# A minibinder against a Spirochaetales Rrf2 family regulator

The starting design is a helical minibinder of 92 residues. Its target is an Rrf2 family transcriptional regulator from Spirochaetales, possibly a single domain of the protein.

Target sequence: MVRMSKSVEYAMIAIAYVASRDGLVRAREIASQLDLPAGLLAKILQRLAVAGILSSEQGAHGGYRIARDPDTVSFLELSEAVDGRFRFAPCADPDECERRSQCTVAGPVHELGDRISDVLASVTIGALLAPSEVTK

Starting binder sequence: GYKELLRELANALKSILKIVFRIAIIFKDNSKAYEIAEEIEEKLLDALRDVLKDVDEEELKKILEELRKEMNEDSEYREVKEEAKRLKKKKG

Folding the sequences together gives this model.
Amino acid sequence: MVRMSKSVEYAMIAIAYVASRDGLVRAREIASQLDLPAGLLAKILQRLAVAGILSSEQGAHGGYRIARDPDTVSFLELSEAVDGRFRFAPCADPDECERRSQCTVAGPVHELGDRISDVLASVTIGALLAPSEVTK
Amino acid sequence: GYKELLRELANALKSILKIVFRIAIIFKDNSKAYEIAEEIEEKLLDALRDVLKDVDEEELKKILEELRKEMNEDSEYREVKEEAKRLKKKKG
């Protein structure tokens, strides 16, 4: 998939909300407070917990909390946790690209995909969510 | 040729930048998110120049202009970016 989905946006918003709260936050509270689709949000939170970005606890007092400092989680890691591996082009098989003599398209496409991934890996979600530190 | 690559790049950039601009709209300090969006665009354009280093300079300029045009034709992208800019001014 070439596009980054709205699920990544919802994940960012959910993480910011959870980080602003003391203690565990229920999925229902996040969905209600942020006016997000509840069913989709629940799946996103589970994926974030599986990836170790959030932690979950079960039971009557259960919910989600921050497991990793957002300054240690890259935008690429977040995207892959929610949407799966980020791929720029459909034909990213290097073996098929090298066998075709019209490599002017396949070569640049593969390299560009790697560069996009590198850029996304260089940006942390903490940087995206933090208030400006610059004095006015 | 490069038209399909250009369209896929424009789609990827728009999807990334829409998310960053929406984050800036939601969180009342949008100057940082806006700066990061510009940094991402610049880094991706630099990557494109690097990948196309064997292309002559005039053709590269044309490719970059077409990319910018493709992105700006997306009304949702324009609207989100303009909203982020407007909120930045209200906070300044």

The binder's first helix runs from the target's F88, past M4, to M12 and I13. Along the way, binder S15 hydrogen-bonds to the backbone of target M4, and binder R22 forms a salt bridge with target E9. In the following loop, binder F27 rests on target A16 and L129. The second helix returns along the target's surface from L128 to P108, mostly through hydrophobic contacts, with a salt bridge between binder D50 and target R115.

All structures and binding outcomes here are computed predictions, with no experimental measurements behind them.

## E8→M

The predicted effect of E8→M on binding is favorable. In the first helix, the glutamate touches only target F88, while the methionine also reaches target V2, V109 and L112. A flexible, uncharged side chain probably suits this greasy patch better than a carboxylate, even though binder L5 and L9 give up some packing. This candidate becomes the running best.

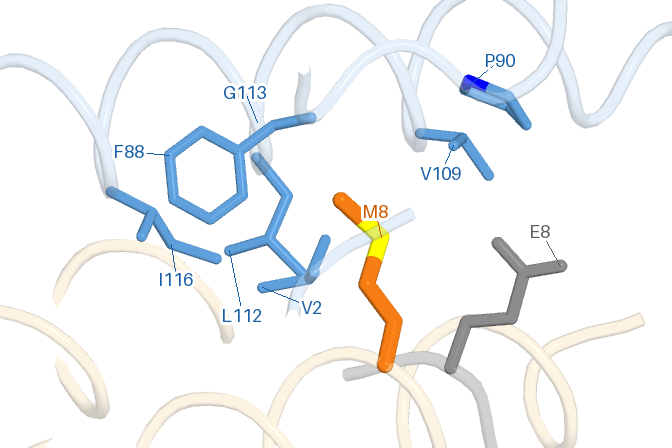
Binder E8→M near target V2, F88, V109 and L112, with the old side chain in gray, the new one in orange and target residues in blue. Here and below, any dashes link polar atoms that lie close in one sampled model; some don't hold up in repeat predictions, and the text doesn't count them.

## V20→F, N30→I and K32→R

Introducing V20→F, N30→I and K32→R into the binder raises its predicted affinity. The phenylalanine keeps the valine's contacts with target F75 and L128 and adds M12 and V123. In the loop, isoleucine packs against target L128, where asparagine had no stable partner. At the start of the second helix, lysine only grazes target A127 and P131, whereas arginine settles against S132. Fuller hydrophobic packing is a plausible cause, but no single mutation can take the credit. All three carry forward.

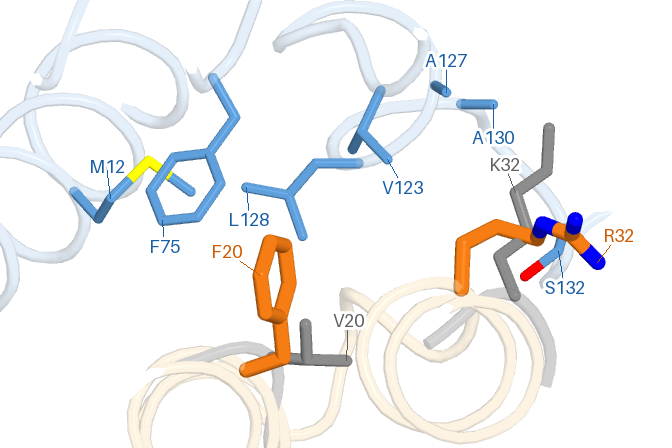
Binder V20→F and K32→R with target M12, F75, V123, L128 and S132.

## D50→E

The binder with D50→E is predicted to match the running best. Both acids form a salt bridge with target R115 from the second helix, so the extra methylene seems to offer little. D50 stays.

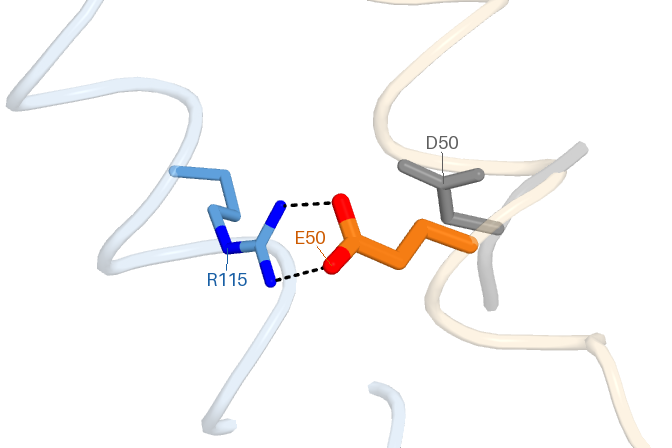
Binder D50→E beside target R115.

## L9→I

The computed effect of L9→I is detrimental. Either side chain packs against target L112. With isoleucine, binder M8 gains target M1, but binder L5, F20 and I40 lose contacts with target L112, V123 and V119, respectively. Branching close to the backbone may unsettle the fit of the first helix. L9 is retained.

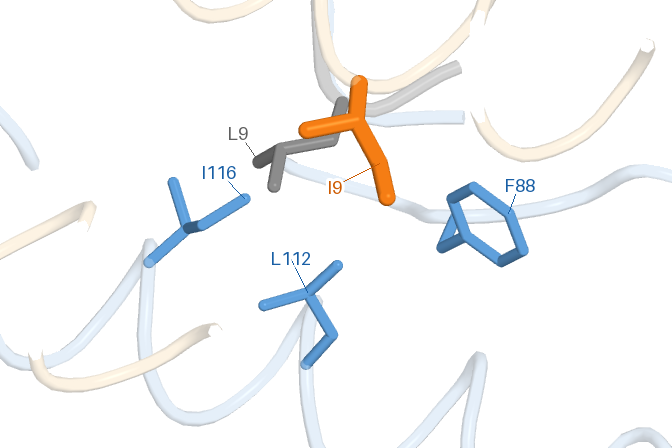
Binder L9→I with target F88, L112 and I116.

## F27→T

Introducing F27→T sharply lowers the predicted affinity. In the running best, this loop phenylalanine covers target I13, A16 and Y17. Threonine makes no lasting contact, probably because it is too short to reach, and binder F20 and I23 also lose packing. The mutation is dropped.

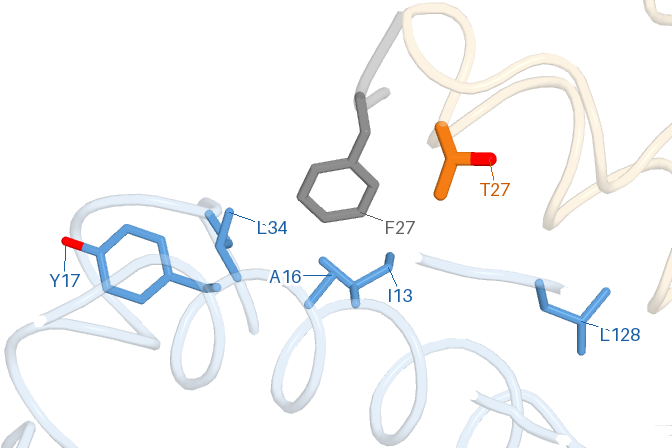
Binder F27→T with target I13, A16 and Y17.

## I19→D, A33→L and V51→K

The binder with I19→D, A33→L and V51→K is predicted to underperform the running best by a wide margin. The candidate has no reliable bound arrangement, so only the old contacts can guide an explanation. Binder I19 lies against target M4, V8, E9 and M12; A33 grazes target L128; and V51 sits on target P108, E111 and L112.

Aspartate would put a negative charge among hydrophobic groups and next to target E9. Lysine would also charge a packed site, and leucine could crowd its surroundings. Any of these might be responsible, and none is kept.

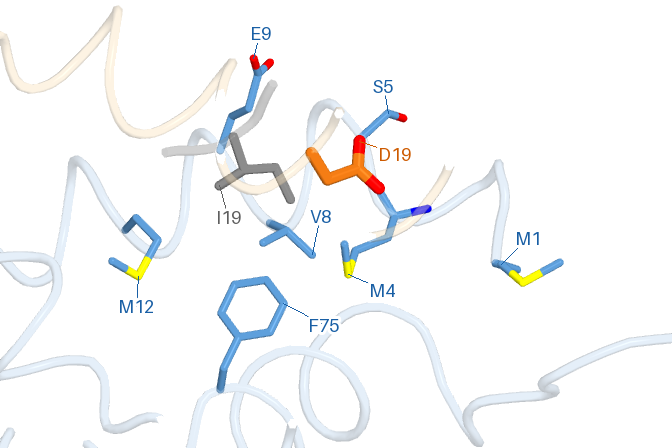
Binder I19→D with target M4, V8, E9 and M12.

## F27→M

The predicted effect of F27→M is strongly detrimental. Methionine only brushes target A16 and L129, giving up the ring's packing on I13, A16 and Y17. Binder S15 and F20 lose packing too. Hydrophobicity alone appears insufficient here, and a flexible chain may be a poor substitute for a broad, flat ring. F27 stays.

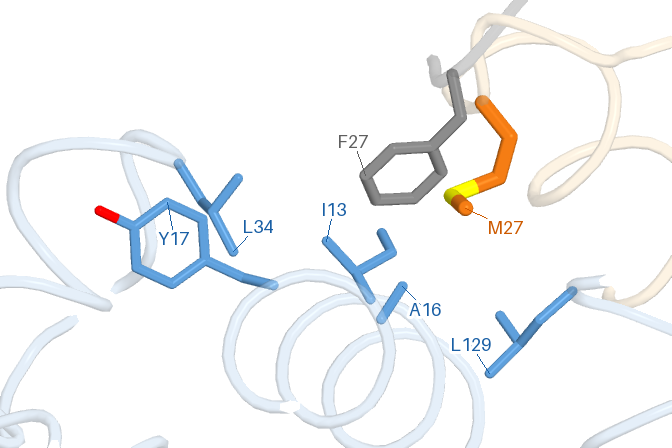
Binder F27→M with target I13, A16, Y17 and L129.

## L44→Q

Introducing L44→Q greatly lowers the modelled affinity. From the second helix, leucine packs against target I116 and V119. Glutamine keeps I116 and hydrogen-bonds to the backbone of target R115, but loses V119, while binder L9 and F20 shed contacts. The new bond probably cannot repay the cost of removing water from an amide in a hydrophobic site. L44 is retained.

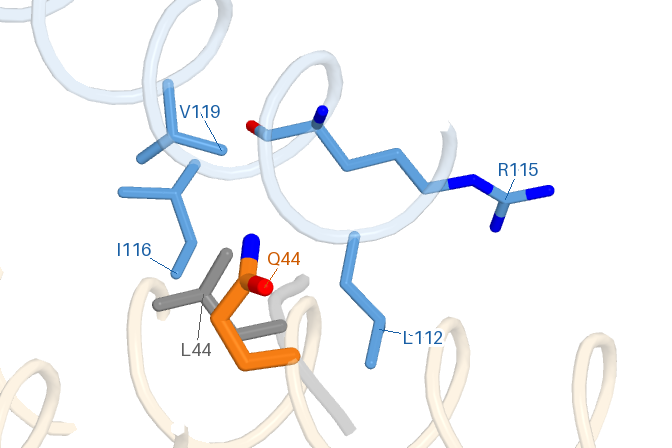
Binder L44→Q with target R115, I116 and V119.

## I16→V

The binder with I16→V is expected to underperform the running best. Valine touches the same target residues as isoleucine, M4 and L120, although binder M8 loses target F88. The shorter side chain may fill this space under the first helix less snugly, but the contacts offer little direct explanation. I16 stays.

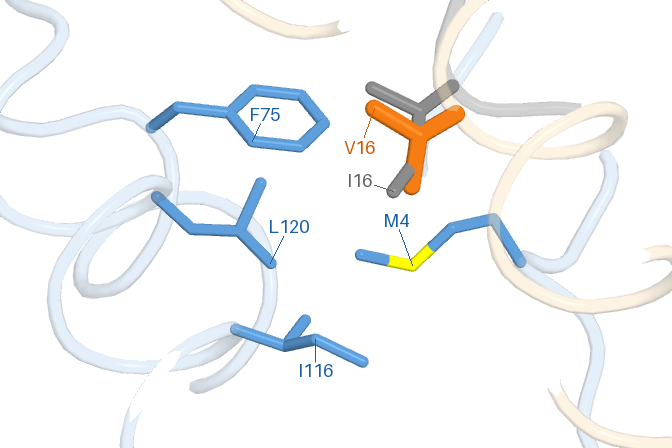
Binder I16→V with target M4, F75, I116 and L120.

## F27→R

The computed effect of F27→R is neutral. Arginine abandons the packing on target I13, A16 and Y17 and hydrogen-bonds to the backbone of target L129. This alternative anchor, which neither threonine nor methionine supplies, may compensate for the ring.

Binder F20 loses target M12 and V123, as it does with the other two substitutions, so that loss alone is unlikely to explain their poor outcomes. The running best keeps F27.

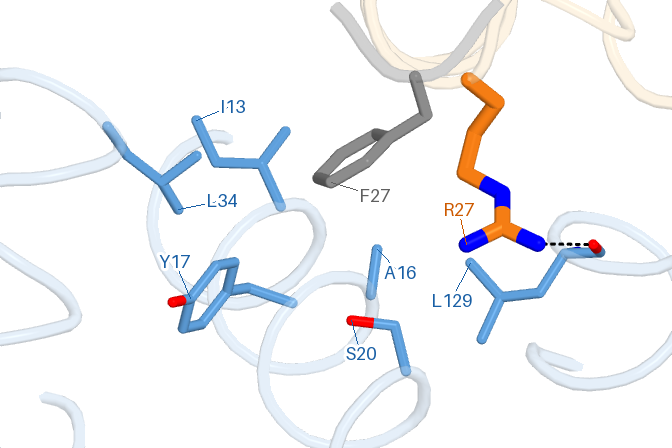
Binder F27→R with target I13, A16, Y17 and L129.

## D29→H

Introducing D29→H raises the predicted affinity. Neither side chain at this loop position holds a steady contact with the target, though nearby binder F27 gains target L34. A change in loop shape or the removal of a negative charge could help, but the contacts leave the cause open. H29 joins the running best.

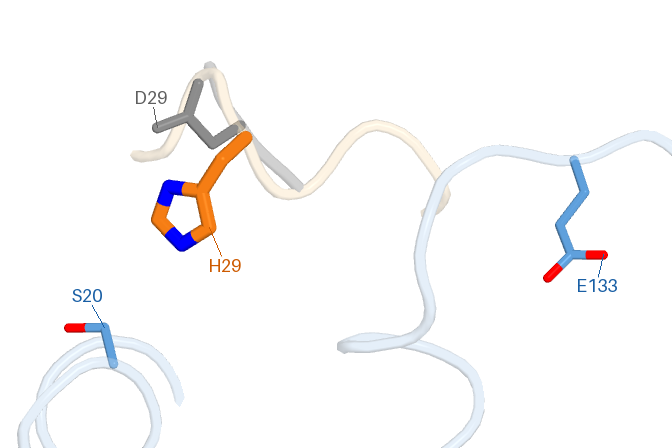
Binder D29→H with target S20 and E133.

## I40→V

The binder with I40→V is predicted to match the running best. On the second helix, valine keeps target V119 and loses V123, and binder F20 and I23 also lose packing. Meanwhile, binder R32 gains packing and a backbone-to-backbone hydrogen bond with target A130, which may offset those losses. I40 stays.

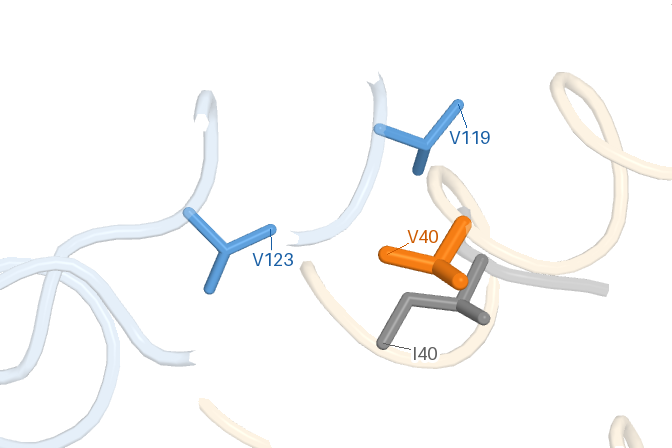
Binder I40→V with target V119 and V123.

## I36→V

The modelled effect of I36→V is detrimental. One turn earlier on that helix, isoleucine spans target A127 and L128, while valine reaches only L128. The extra carbon seems to provide useful packing, and no new contact makes up for its removal. I36 is retained.

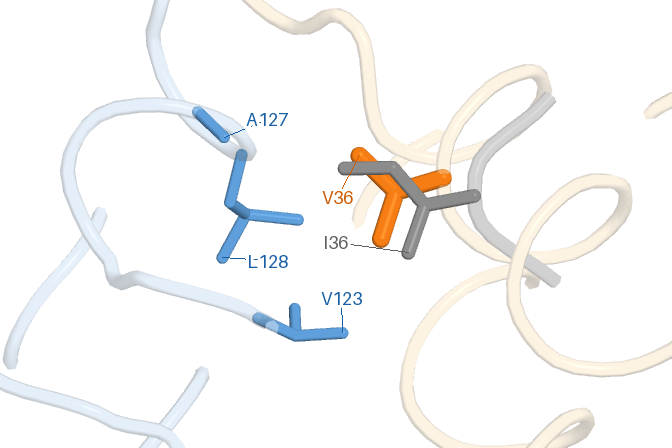
Binder I36→V with target V123, A127 and L128.

## L52→F

Introducing L52→F lowers the predicted affinity. The leucine, late in the second helix, has no stable target contact, and phenylalanine gains one with P108. However, binder D50 now lies close to target E111. Repulsion between these acids, or strain from accommodating the ring, may outweigh the added packing. The mutation is dropped.

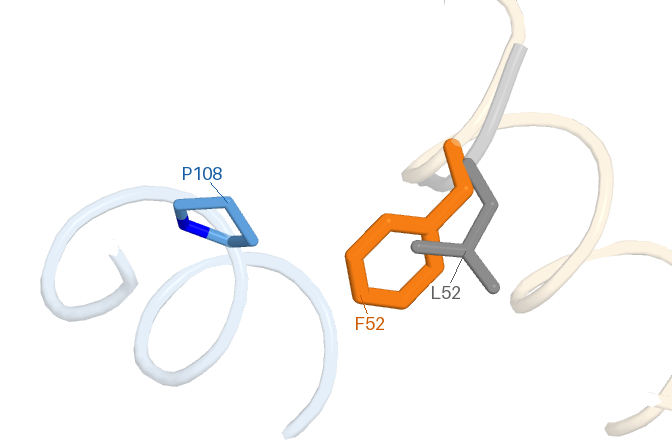
Binder L52→F beside target P108.

## A12→L

The binder with A12→L is predicted to outbind the running best. Alanine touches only target F88, whereas leucine extends from the first helix to R3, M4, F86 and I116 as well. It appears to fill a largely hydrophobic hollow that alanine leaves vacant.

Around it, binder R7 gains target M1, binder N11 hydrogen-bonds to the backbone of target V2, and binder I16 gains target F75, although binder L9 loses target L112. L12 carries forward.

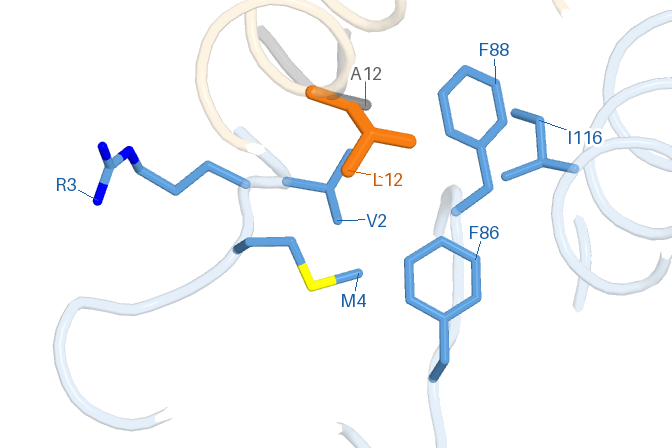
Binder A12→L with target R3, M4, F86, F88 and I116.

## I16→V, L44→F and K69→R

The combined effect of I16→V, L44→F and K69→R is predicted to be neutral. Valine retains the isoleucine's contacts with target M4, F75 and L120. Phenylalanine keeps the leucine's hold on target I116 and V119 and adds L120. Position 69, in the binder's third helix, has no steady target contact with either residue.

The larger ring might make up for the smaller valine, or binder L12 might now make valine easier to tolerate. The candidate cannot separate these possibilities, and the running best is unchanged.

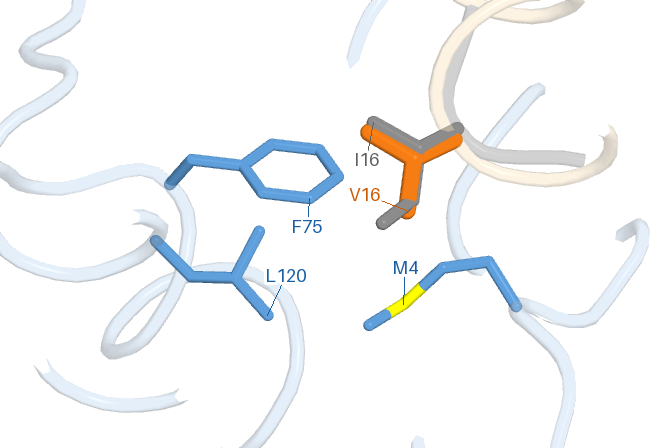
Binder I16→V, from the candidate that includes L44→F and K69→R, with target M4, F75 and L120.

## I16→V, A24→G and L48→I

Introducing I16→V, A24→G and L48→I leaves the expected affinity about the same. Valine again keeps target M4, F75 and L120. Binder position 24 makes no sustained target contact before or after, and position 48 only skims target L112 in both forms. Binder L9 and I23 gain packing, while L5, R7 and N11 lose contacts.

Valine is thus tolerated without F44, perhaps helped by binder L12, though the accompanying mutations keep that uncertain. None of the three is adopted.

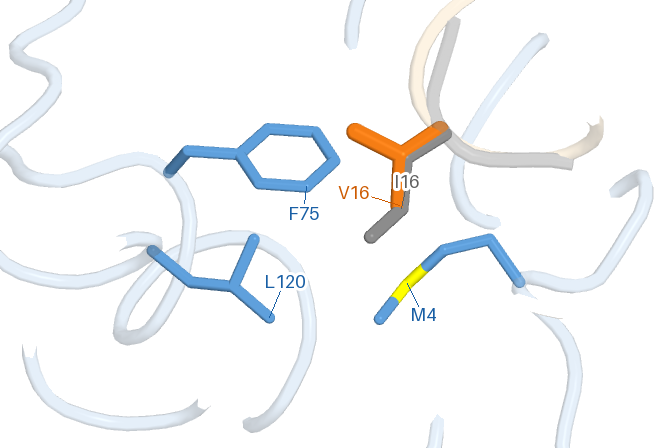
Binder I16→V, from the candidate that includes A24→G and L48→I, with target M4, F75 and L120.

## I16→A

The binder with I16→A is predicted to fall far short of the running best. Alanine loses target M4, F75 and L120 and touches I116 instead. Binder L5 and S15 also lose packing, and N11 loses its hydrogen bond to target V2. Where valine is borderline, alanine probably leaves a gap large enough to shift the first helix. I16 stays.

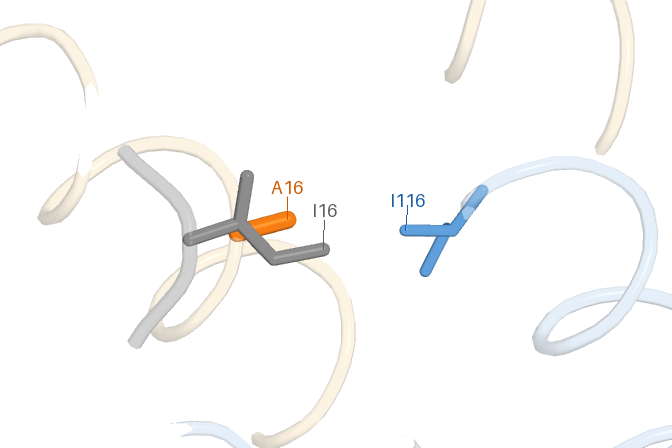
Binder I16→A with target I116, the old binder overlaid on the new pose.

## D50→E with L12 and H29

The computed effect of D50→E on this newer background is neutral. Glutamate still packs against target R115, but the aspartate's salt bridge is gone, and binder R32 loses target S132. That particular charge pair may therefore contribute little, as is common for salt bridges near solvent. D50 is retained.

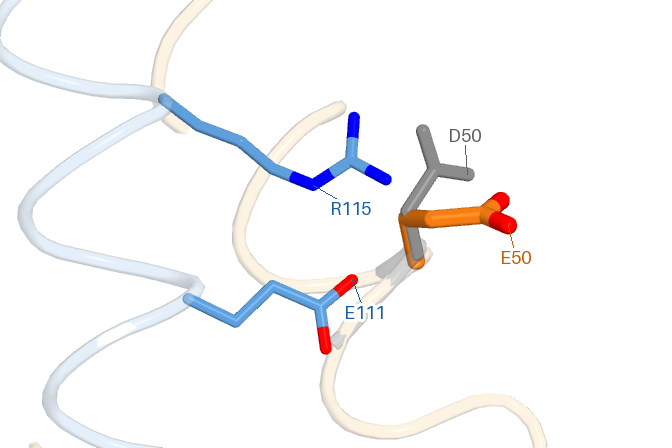
Binder D50→E with target E111 and R115.

## The resulting design

The best design overall carries E8→M, A12→L, V20→F, D29→H, N30→I and K32→R. It is predicted to bind far better than the starting design, and its interface is modelled with confidence.

Final binder sequence: GYKELLRMLANLLKSILKIFFRIAIIFKHISRAYEIAEEIEEKLLDALRDVLKDVDEEELKKILEELRKEMNEDSEYREVKEEAKRLKKKKG

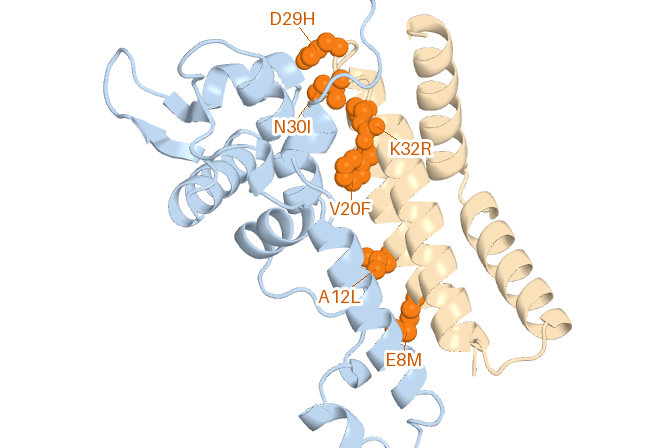
The whole final complex, with the target in pale blue, the binder in pale orange and side chains that differ from the start as orange spheres.

## What this target wants from a binder

The predictions favor a well-filled hydrophobic face along the binder's first helix. That means methionine at position 8 against target F88, leucine at 9, leucine at 12 between target M4, F86, F88 and I116, and isoleucine at 16 against target M4, F75 and L120. Binder I19, F20 and I23 continue this face over target M12, although none is tested alone, and F20 shares its gain with I30 and R32.

In the binder's loop, the predictions favor phenylalanine at 27 over target I13, A16 and Y17, or an arginine that reaches the backbone of target L129. Histidine is preferred to aspartate at 29, for unclear reasons. On the second helix, they favor isoleucine at 36 against target A127 and L128, and a large hydrophobic residue at 44 against target I116 and V119. Position 40 accepts isoleucine or valine, and position 50 accepts either acid.

The changes predicted to hurt are isoleucine at binder position 9, alanine at 16, threonine or methionine at 27, valine at 36, glutamine at 44 and phenylalanine at 52. Valine at 16 warrants caution, as do charges at the packed positions 19 and 51, where the evidence comes only from a combined candidate.